# Variants of an antibody Fv against 5-hydroxyisourate hydrolase

The starting design was an antibody Fv modelled with both chains against 5-hydroxyisourate hydrolase. Nothing was measured at the bench: the structures and the effect of each edit were computational predictions.

Target: MKNNPITTHVLDTSLGKPASGITIELLVQQDNKWRLLSSAVTNEDGRITDWQDNTWYQEKVDEQLFGTYKIVFLLEPYWQQQNLTAFYPSVDINFKLEDTRHHHIPLLLSPYGYSTYRGS

Starting design: VH: QVELVQSGAEVKKPGESLKISCKGSGYTSIFIKYGWVRQAPGKGLEWMGEIIELILYQEYSPSFQGQVTISADKSISTAYLQWSSLKASDTAMYYCARTDDDILALDYWGQGTLVTVSS VL: DIALTQPASVSGSPGQSITISCTGTSSDFGDDSYISWYQQHPGKAPKLMIYEDTYRPSGVSNRFSGSKSGNTASLTISGLQAEDEADYYCSSTNISKSYTVFGGGTKLTVL

Here is the predicted structure of the unmutated complex.
């Protein structure tokens, strides 16, 4: 069984802890359109174990996965659970998968700001 | 370049408290985790836990939960490992190590701090 | 104690290839776990040799290679050299939880 090639970690920088219970959608670009591949929900550590449907990567060689992806963080329920007004109902991050290494797409989150980065 | 410089060796008696440090420099990443690893004399490596510097959030190995406190001061890029009451069995070399959330490994290591707890 | 199992020692002659094994449970080798290998010379801090099962950090010789099959990971050192004499540790890091487990270590002797 192959390891999950696309992972995330959501950290709430305003509360100083991982953000649990965030629904995340993964999409791939095909013919200049977005196709939904799968979804996941962050756990108590702000991470995902695997995508709900993992067949999109389990049954392919790594080079068949190369392409442009979008990860969508659905934040509105998270803000509502905390009785907060926040600026971002969702965050979309586009990225390229261009090699066979694990690709980690983190989100550093607050009600009025966010950031992401890729190490190295 | 990334460097991790740990505080000097310690000789303590059982029951004493201790706080050792690990100062990092040369980072370009903002998503840094500091890990602590114990190596008892003549023994192997044991992962104790880590702290996410940005939000000061700790995770501990079950074996060390409640036994030590991991903390950090991000204003001076320093992580700490602390005991409230040392035991003779705490005699060991203690390494700090850095990881990036994206690497999933301990890629930079400090020089180690030898802690000796005499009975 | 959930340590990964490694042989206590292995040996080889200069120029030979040797392999160090690392065995764990199915949870240590699940699809959310990654294997790393560390080299430690006497009196020195460990050095990362392999991460994410098979990748080498910049500056690590291609004589070192990692593999994983089932619940066993392997570190292979080809063209054995005297400087390779050290202790070697495998580790498993669970990506869903921020924790790491080390193997018991293997002493490599170069004869």
């Amino acid at each position: 069984m192959k390891n999950n090639p696309i992972t995330t970690h959501v950290l709430d920088t305003s509360l100083g802890k991982p953000a649990s219970g965030i629904t995340i959608e993964l999409l791939v670009q095909q013919d200049n359109k977005w196709r939904l591949l799968s979804s996941a929900v962050t756990n108590e550590d702000g991470r995902i174990t695997d995508w709900q449907d993992n067949t999109w990567y389990q049954e392919k060689v790594d080079e068949q996965l190369f392409g442009t992806y979008k990860i969508v963080f659905l934040l509105e329920p998270y803000w509502q659970q905390q009785n907060l007004t926040a600026f971002y109902p969702s965050v979309d991050i586009n990225f390229k998968l261009e090699d066979t290494r694990h690709h980690h797409i983190p989100l550093l989150l607050s009600p009025y700001g966010y950031s992401t980065y890729r190490g190295s | 370049q990334v460097e991790l410089v740990q505080s000097g060796a310690e000789v303590k008696k059982p029951g004493e408290s201790l706080k050792i440090s690990c100062k990092g420099s040369g980072y370009t990443s903002i998503f840094i985790k500091y890990g602590w690893v114990r190596q008892a004399p003549g023994k192997g490596l044991e992962w104790m836990g880590e702290i996410i510097e940005l939000i000061l959030y700790q995770e501990y190995s079950p074996s060390f939960q409640g036994q030590v406190t991991i903390s950090a001061d991000k204003s001076i890029s320093t992580a700490y490992l602390q005991w409230s009451s040392l035991k003779a069995s705490d005699t060991a070399m203690y390494y700090c190590a850095r990881t990036d959330d994206d690497i999933l490994a301990l890629d930079y290591w400090g020089q180690g701090t030898l802690v000796t707890v005499s009975s | 104690d959930i340590a990964l199992t490694q042989p206590a020692s292995v040996s080889g002659s200069p120029g030979q290839s040797i392999t160090i094994s690392c065995t764990g449970t199915s949870s240590d080798f699940g699809d959310d776990s990654y294997i790393s290998w560390y080299q430690q010379h006497p009196g020195k801090a460990p050095k990362l040799m392999i991460y994410e099962d098979t990748y080498r950090p910049s500056g690590v010789s291609n004589r070192f290679s990692g593999s994983k099959s089932g619940n066993t990971a392997s570190l292979t050192i080809s063209g054995l050299q005297a400087e390779d004499e050290a202790d070697y540790y495998c580790s498993s890091t669970n990506i869903s939880k921020s924790y790491t487990v080390f193997g018991g270590g293997t002493k490599l002797t170069v004869l």

Numbering is sequential along each chain. Antibody residues are marked VH or VL, and unmarked residues are the target's.

VH F31 in CDR-H1 lay on a largely nonpolar patch of H9, L11, P106, L108 and Y117, while CDR-H2 extended over G16, K17 and P18. From CDR-H3, VH D101 reached H9, H104 and R47. The VL loops met the target's N-terminus, the region from N43 to T49, and T100 and R101.

## 1. VH F31M and VH Y57W

The mutant combining VH F31M and VH Y57W outperformed the start in silico, and both edits were carried forward. Methionine kept L11 and Y117 but gave up H9, P106 and L108, while VH I30 gained packing on Y117. In CDR-H2, tryptophan covered K17 and P18 as tyrosine had. Its broader ring may have helped, but either edit could have been responsible.

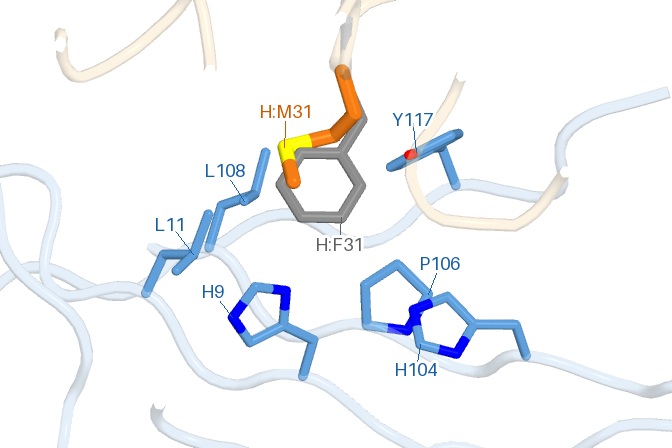
VH F31M, with the old side chain gray, the new one orange, and target residues including L11, L108 and Y117 blue. In every panel, a dashed line is a polar contact in that particular model; the text follows the consensus of the predictions, so the two can differ.

## 2. VH L54M and VH I55H

With VH L54M and VH I55H, predicted binding was far worse than for the best design so far. The CDR-H2 leucine had rested on L108, and the isoleucine on L11, T13, G16 and K17. The mutant could not be placed reliably, so a poor fit for the more polar histidine was only a guess.

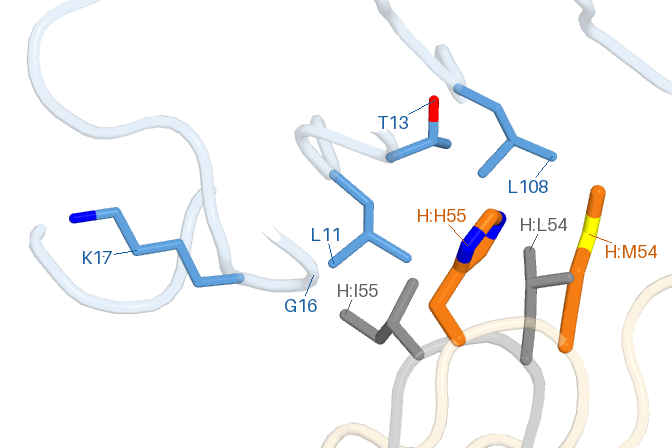
VH L54M and VH I55H with target L11, T13, G16, K17 and L108.

## 3. VL S33G and VL E52H

Pairing VL S33G with VL E52H left predicted binding about level, and neither was kept. Glycine's backbone hydrogen-bonded to N3, which serine had only grazed. Histidine traded a CDR-L2 salt bridge to R101 for packing against R101 and H102. Gains and losses, including VH D101 leaving H9, may have cancelled.

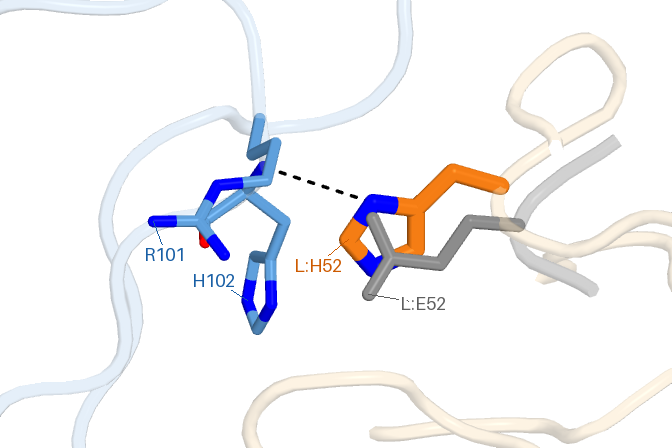
VL E52H with target R101 and H102.

## 4. VH D101Q

VH D101Q underperformed severely in silico. Aspartate had hydrogen-bonded to H9 and H104 and formed a salt bridge with R47. No trustworthy pose emerged for glutamine, which is longer and neutral and presumably could not sustain that network.

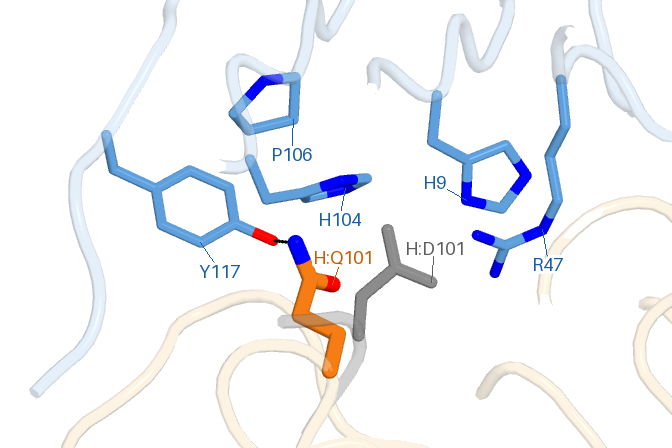
VH D101Q with target H9, R47 and H104.

## 5. VH D101L

The VH D101L mutant was predicted to bind far worse. Its placement was too uncertain to read contacts from, but a leucine side chain offers neither charge for R47 nor hydrogen bonds for the histidines.

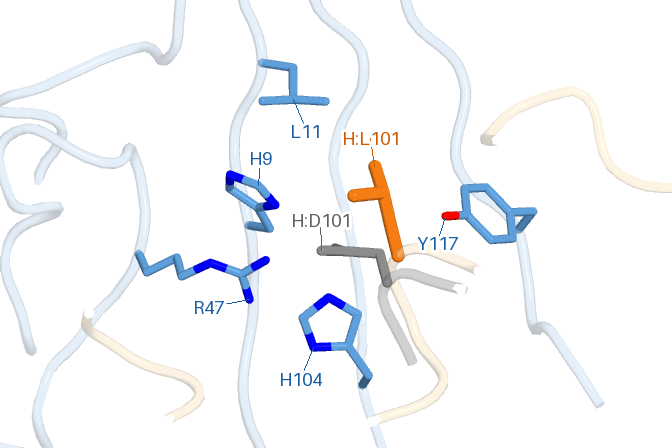
VH D101L with target H9, L11, R47 and H104.

## 6. VH D101K and VL D31S

Together, VH D101K and VL D31S underperformed by a wide margin in silico. Lysine abandoned H9, H104 and R47 to lie against Y117. In CDR-L1, serine retained the N-terminal contacts, removed a negative charge near D50 and lost a hydrogen bond to target Y57. Given the preceding single edits, reversing the charge beside R47 was the likelier cause.

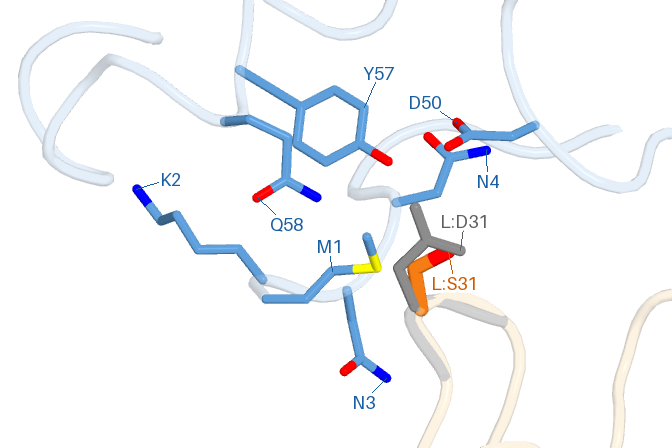
VL D31S with target M1, N3, N4, D50 and Y57.

## 7. VH I30P and VH M31I

Predicted binding improved with VH I30P and VH M31I, making this the best design so far. Proline stayed against Y117, and isoleucine added L108 to methionine's contacts with L11 and Y117. The branched side chain may have fitted the patch better, or proline may have stiffened CDR-H1; the two were not separated.

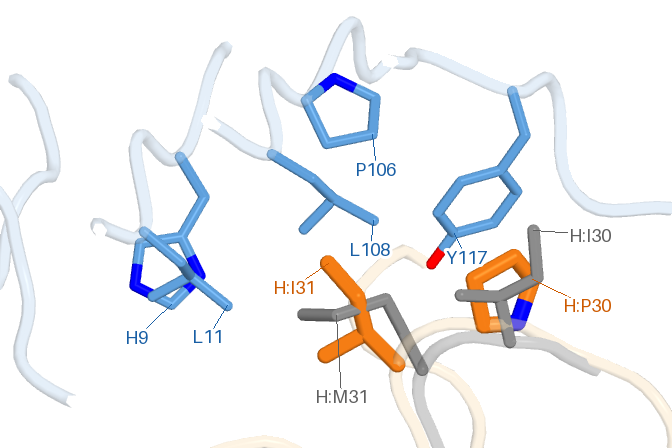
VH I30P and VH M31I with target L11, L108 and Y117.

## 8. VL Y55R

VL Y55R made no appreciable difference in silico and was not retained. Like tyrosine at this CDR-L2 position, arginine hydrogen-bonded to T100 and lay along R101. An extra bond to the T100 backbone brought no evident benefit.

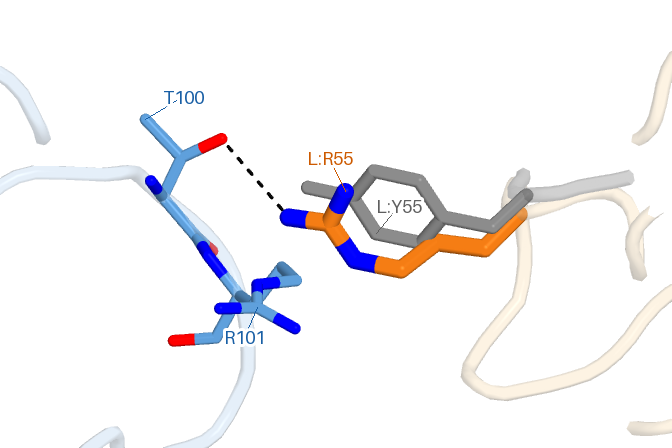
VL Y55R with target T100 and R101.

## 9. VL D31W

VL D31W was predicted to bind about as well as the best design so far, which stayed unchanged. Aspartate had sat near the like-charged D50. Tryptophan packed against D50 and T49 and kept M1 and N4, but lost the hydrogen bond to target Y57. Removing the apparent repulsion was not sufficient here.

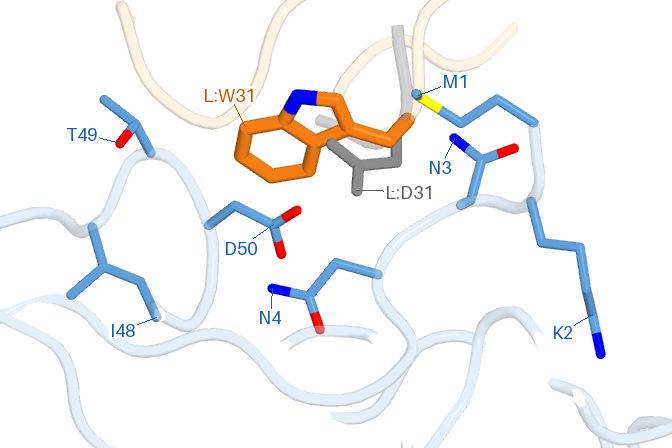
VL D31W with target M1, N3, T49 and D50.

## 10. VL D31Y

VL D31Y outperformed the best design so far in silico and replaced it. Tyrosine removed the charge beside D50, lay against M1, T49 and D50, and bonded to N3 and N4 through its backbone. Tryptophan had done the same, so the contacts did not explain the difference; perhaps the smaller ring was more easily accommodated.

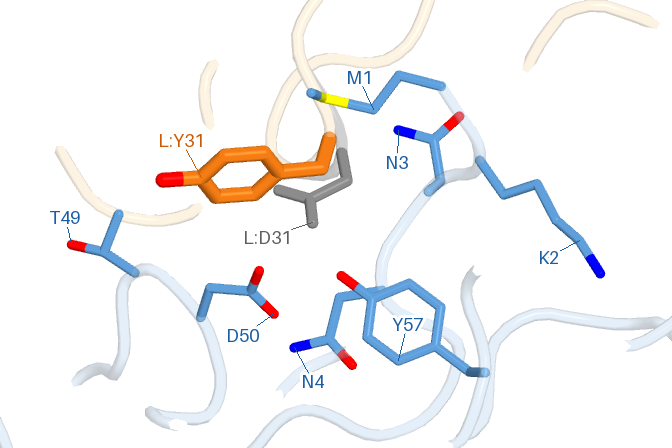
VL D31Y with target M1, N3, N4, T49 and D50.

## 11. VH D101V

Predicted binding fell sharply with VH D101V. Valine touched H104, but the hydrogen bonds and the R47 salt bridge were gone, and neighbouring VH D102 slipped off H104. Nonpolar contact apparently could not stand in for the carboxylate.

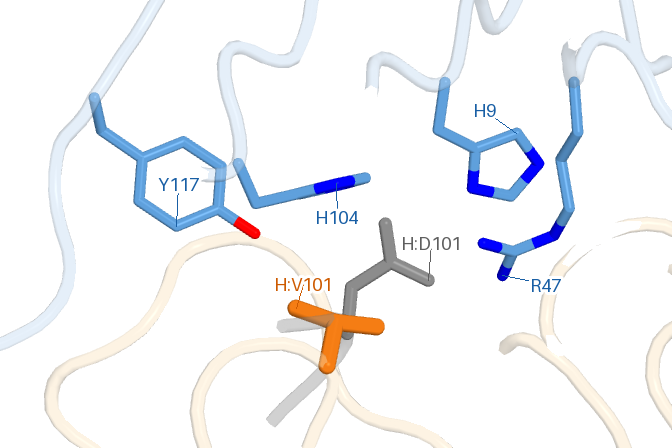
VH D101V with target H9, R47, H104 and Y117.

## 12. VH I55S and VL E52Q

The mutant carrying VH I55S and VL E52Q was predicted to bind far worse. Serine scarcely reached L11, G16, K17 and P18, which isoleucine had covered, and its CDR-H2 neighbours lost packing on L108 and K17. Glutamine exchanged the R101 salt bridge for contacts with H102. Mutant 3 had lost that bridge without a net penalty, which pointed toward the serine without isolating it.

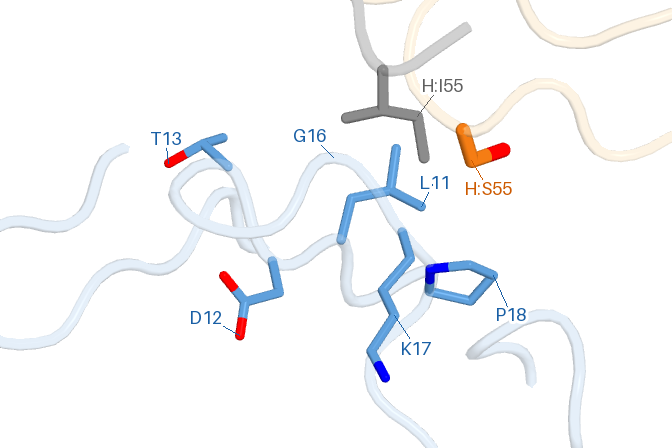
VH I55S with target L11, G16, K17 and P18.

## 13. VL Y31Q

VL Y31Q came out roughly even in silico, so tyrosine stayed. Glutamine lost T49 but held M1, D50 and the backbone hydrogen bonds to N3 and N4. An aromatic ring therefore seemed dispensable here.

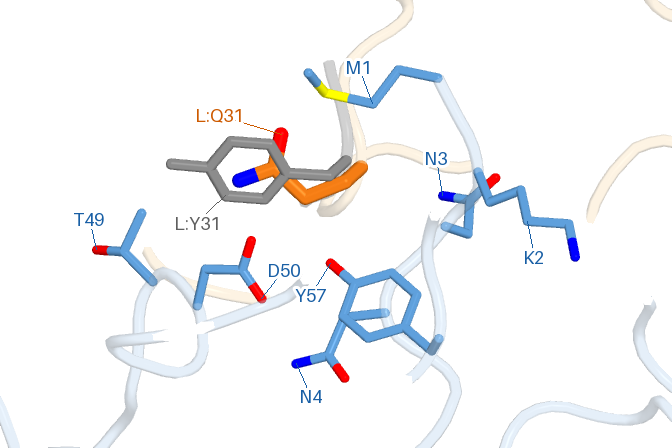
VL Y31Q with target M1, N3, N4, T49 and D50.

## 14. VH I31F

VH I31F, a return to the starting residue, underperformed in silico. Phenylalanine kept L11, L108 and Y117 and added P106, while VH D102 lost its packing on H104. Touching more of the patch did not help, possibly because the bulky ring disturbed the fit nearby.

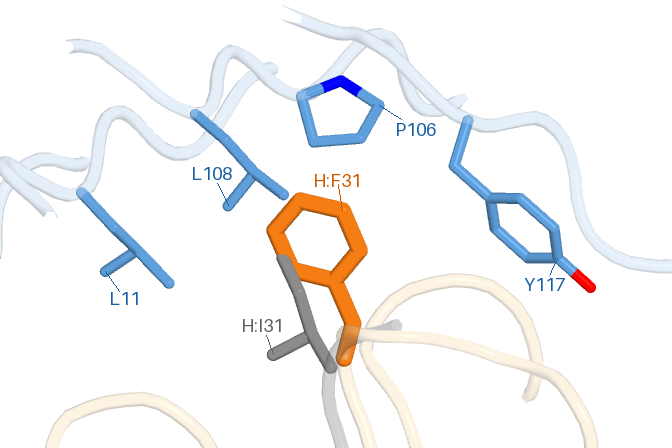
VH I31F with target L11, P106, L108 and Y117.

## 15. VH W57I

With VH W57I, the Fv was predicted to bind worse. Tryptophan had spanned K17 and P18, whereas isoleucine only brushed P18, and VL S98 lost its hydrogen bond to R47. This position probably needed the reach of a large ring.

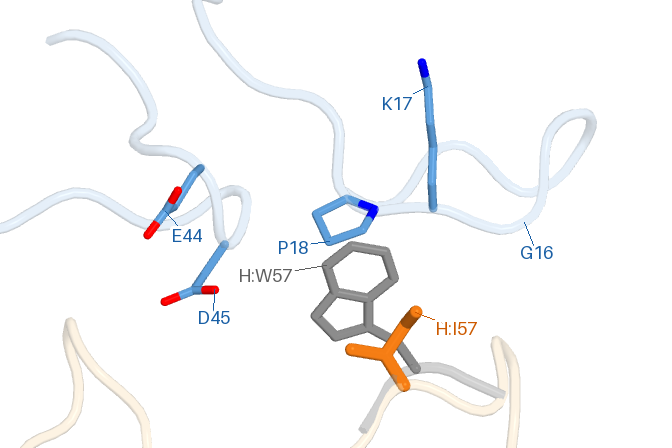
VH W57I with target G16, K17 and P18.

## 16. VH I31L and VL Y31Q

Combining VH I31L and VL Y31Q roughly matched the best design so far in silico without displacing it. Leucine kept isoleucine's partners and added P106, while glutamine lost T49 and hydrogen-bonded to D50. Since VL Y31Q alone had changed little, leucine appeared to be tolerated too.

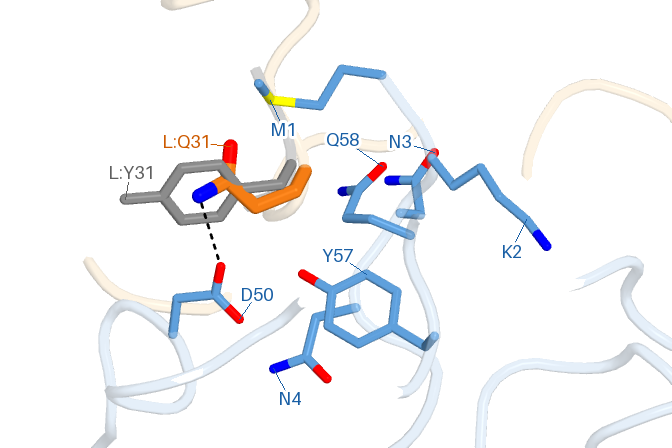
VL Y31Q with target M1, N3, N4 and D50.

## 17. VL S96D

VL S96D underperformed heavily in silico. In CDR-L3, serine had rested on T49 and bonded to N43 through its backbone. Aspartate hydrogen-bonded to both, so the contacts did not account for the drop. Added negative charge may have been unwelcome on a loop bearing E44, D45 and D50.

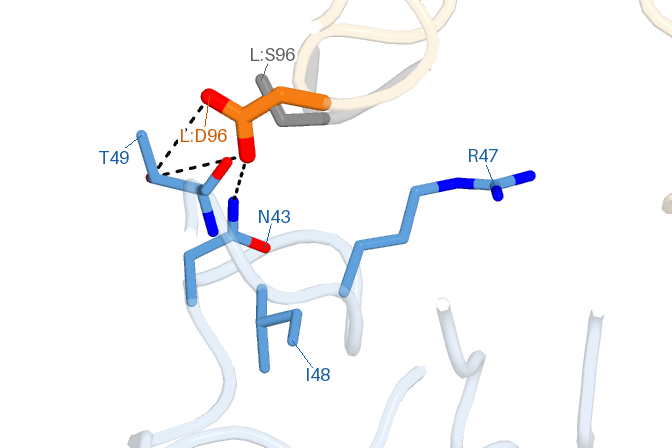
VL S96D with target N43, R47, I48 and T49.

## The best design and what the target wants

Mutant 10 was the best overall. It carried VH I30P, VH F31I, VH Y57W and VL D31Y, had a confidently modelled interface, and was predicted to bind far better than the start.

Final design: VH: QVELVQSGAEVKKPGESLKISCKGSGYTSPIIKYGWVRQAPGKGLEWMGEIIELILWQEYSPSFQGQVTISADKSISTAYLQWSSLKASDTAMYYCARTDDDILALDYWGQGTLVTVSS VL: DIALTQPASVSGSPGQSITISCTGTSSDFGYDSYISWYQQHPGKAPKLMIYEDTYRPSGVSNRFSGSKSGNTASLTISGLQAEDEADYYCSSTNISKSYTVFGGGTKLTVL

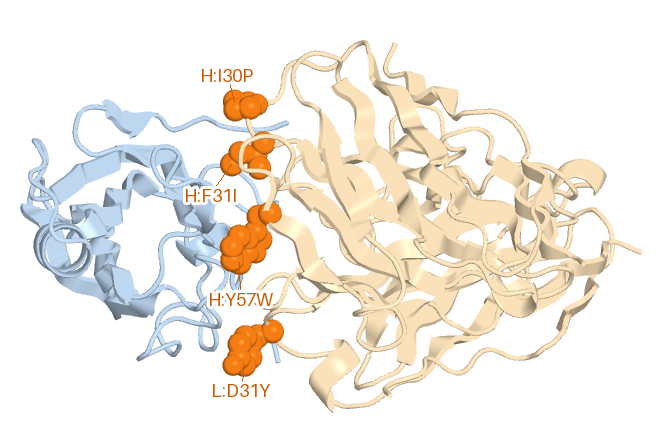
The final complex, with the target pale blue, the Fv pale orange, and side chains that differ from the start as orange spheres.

The predictions most clearly favored aspartate at VH 101, joining H9, H104 and R47. Neutral polar, hydrophobic and positive replacements all fared far worse. Beside it, they favored a branched aliphatic residue at VH 31, isoleucine or leucine rather than phenylalanine, against L11, L108 and Y117, with proline accompanying it at VH 30. Over K17 and P18 they preferred a large aromatic at VH 57 and probably isoleucine at VH 55, although the latter was changed only in paired edits.

At VL 31, near D50, they favored tyrosine, with glutamine comparable and tryptophan no better than aspartate. CDR-L2 appeared more forgiving. The changes to avoid, by these predictions, were removing the VH 101 carboxylate, shrinking the CDR-H2 side chains that covered K17 and P18, and placing aspartate at VL 96.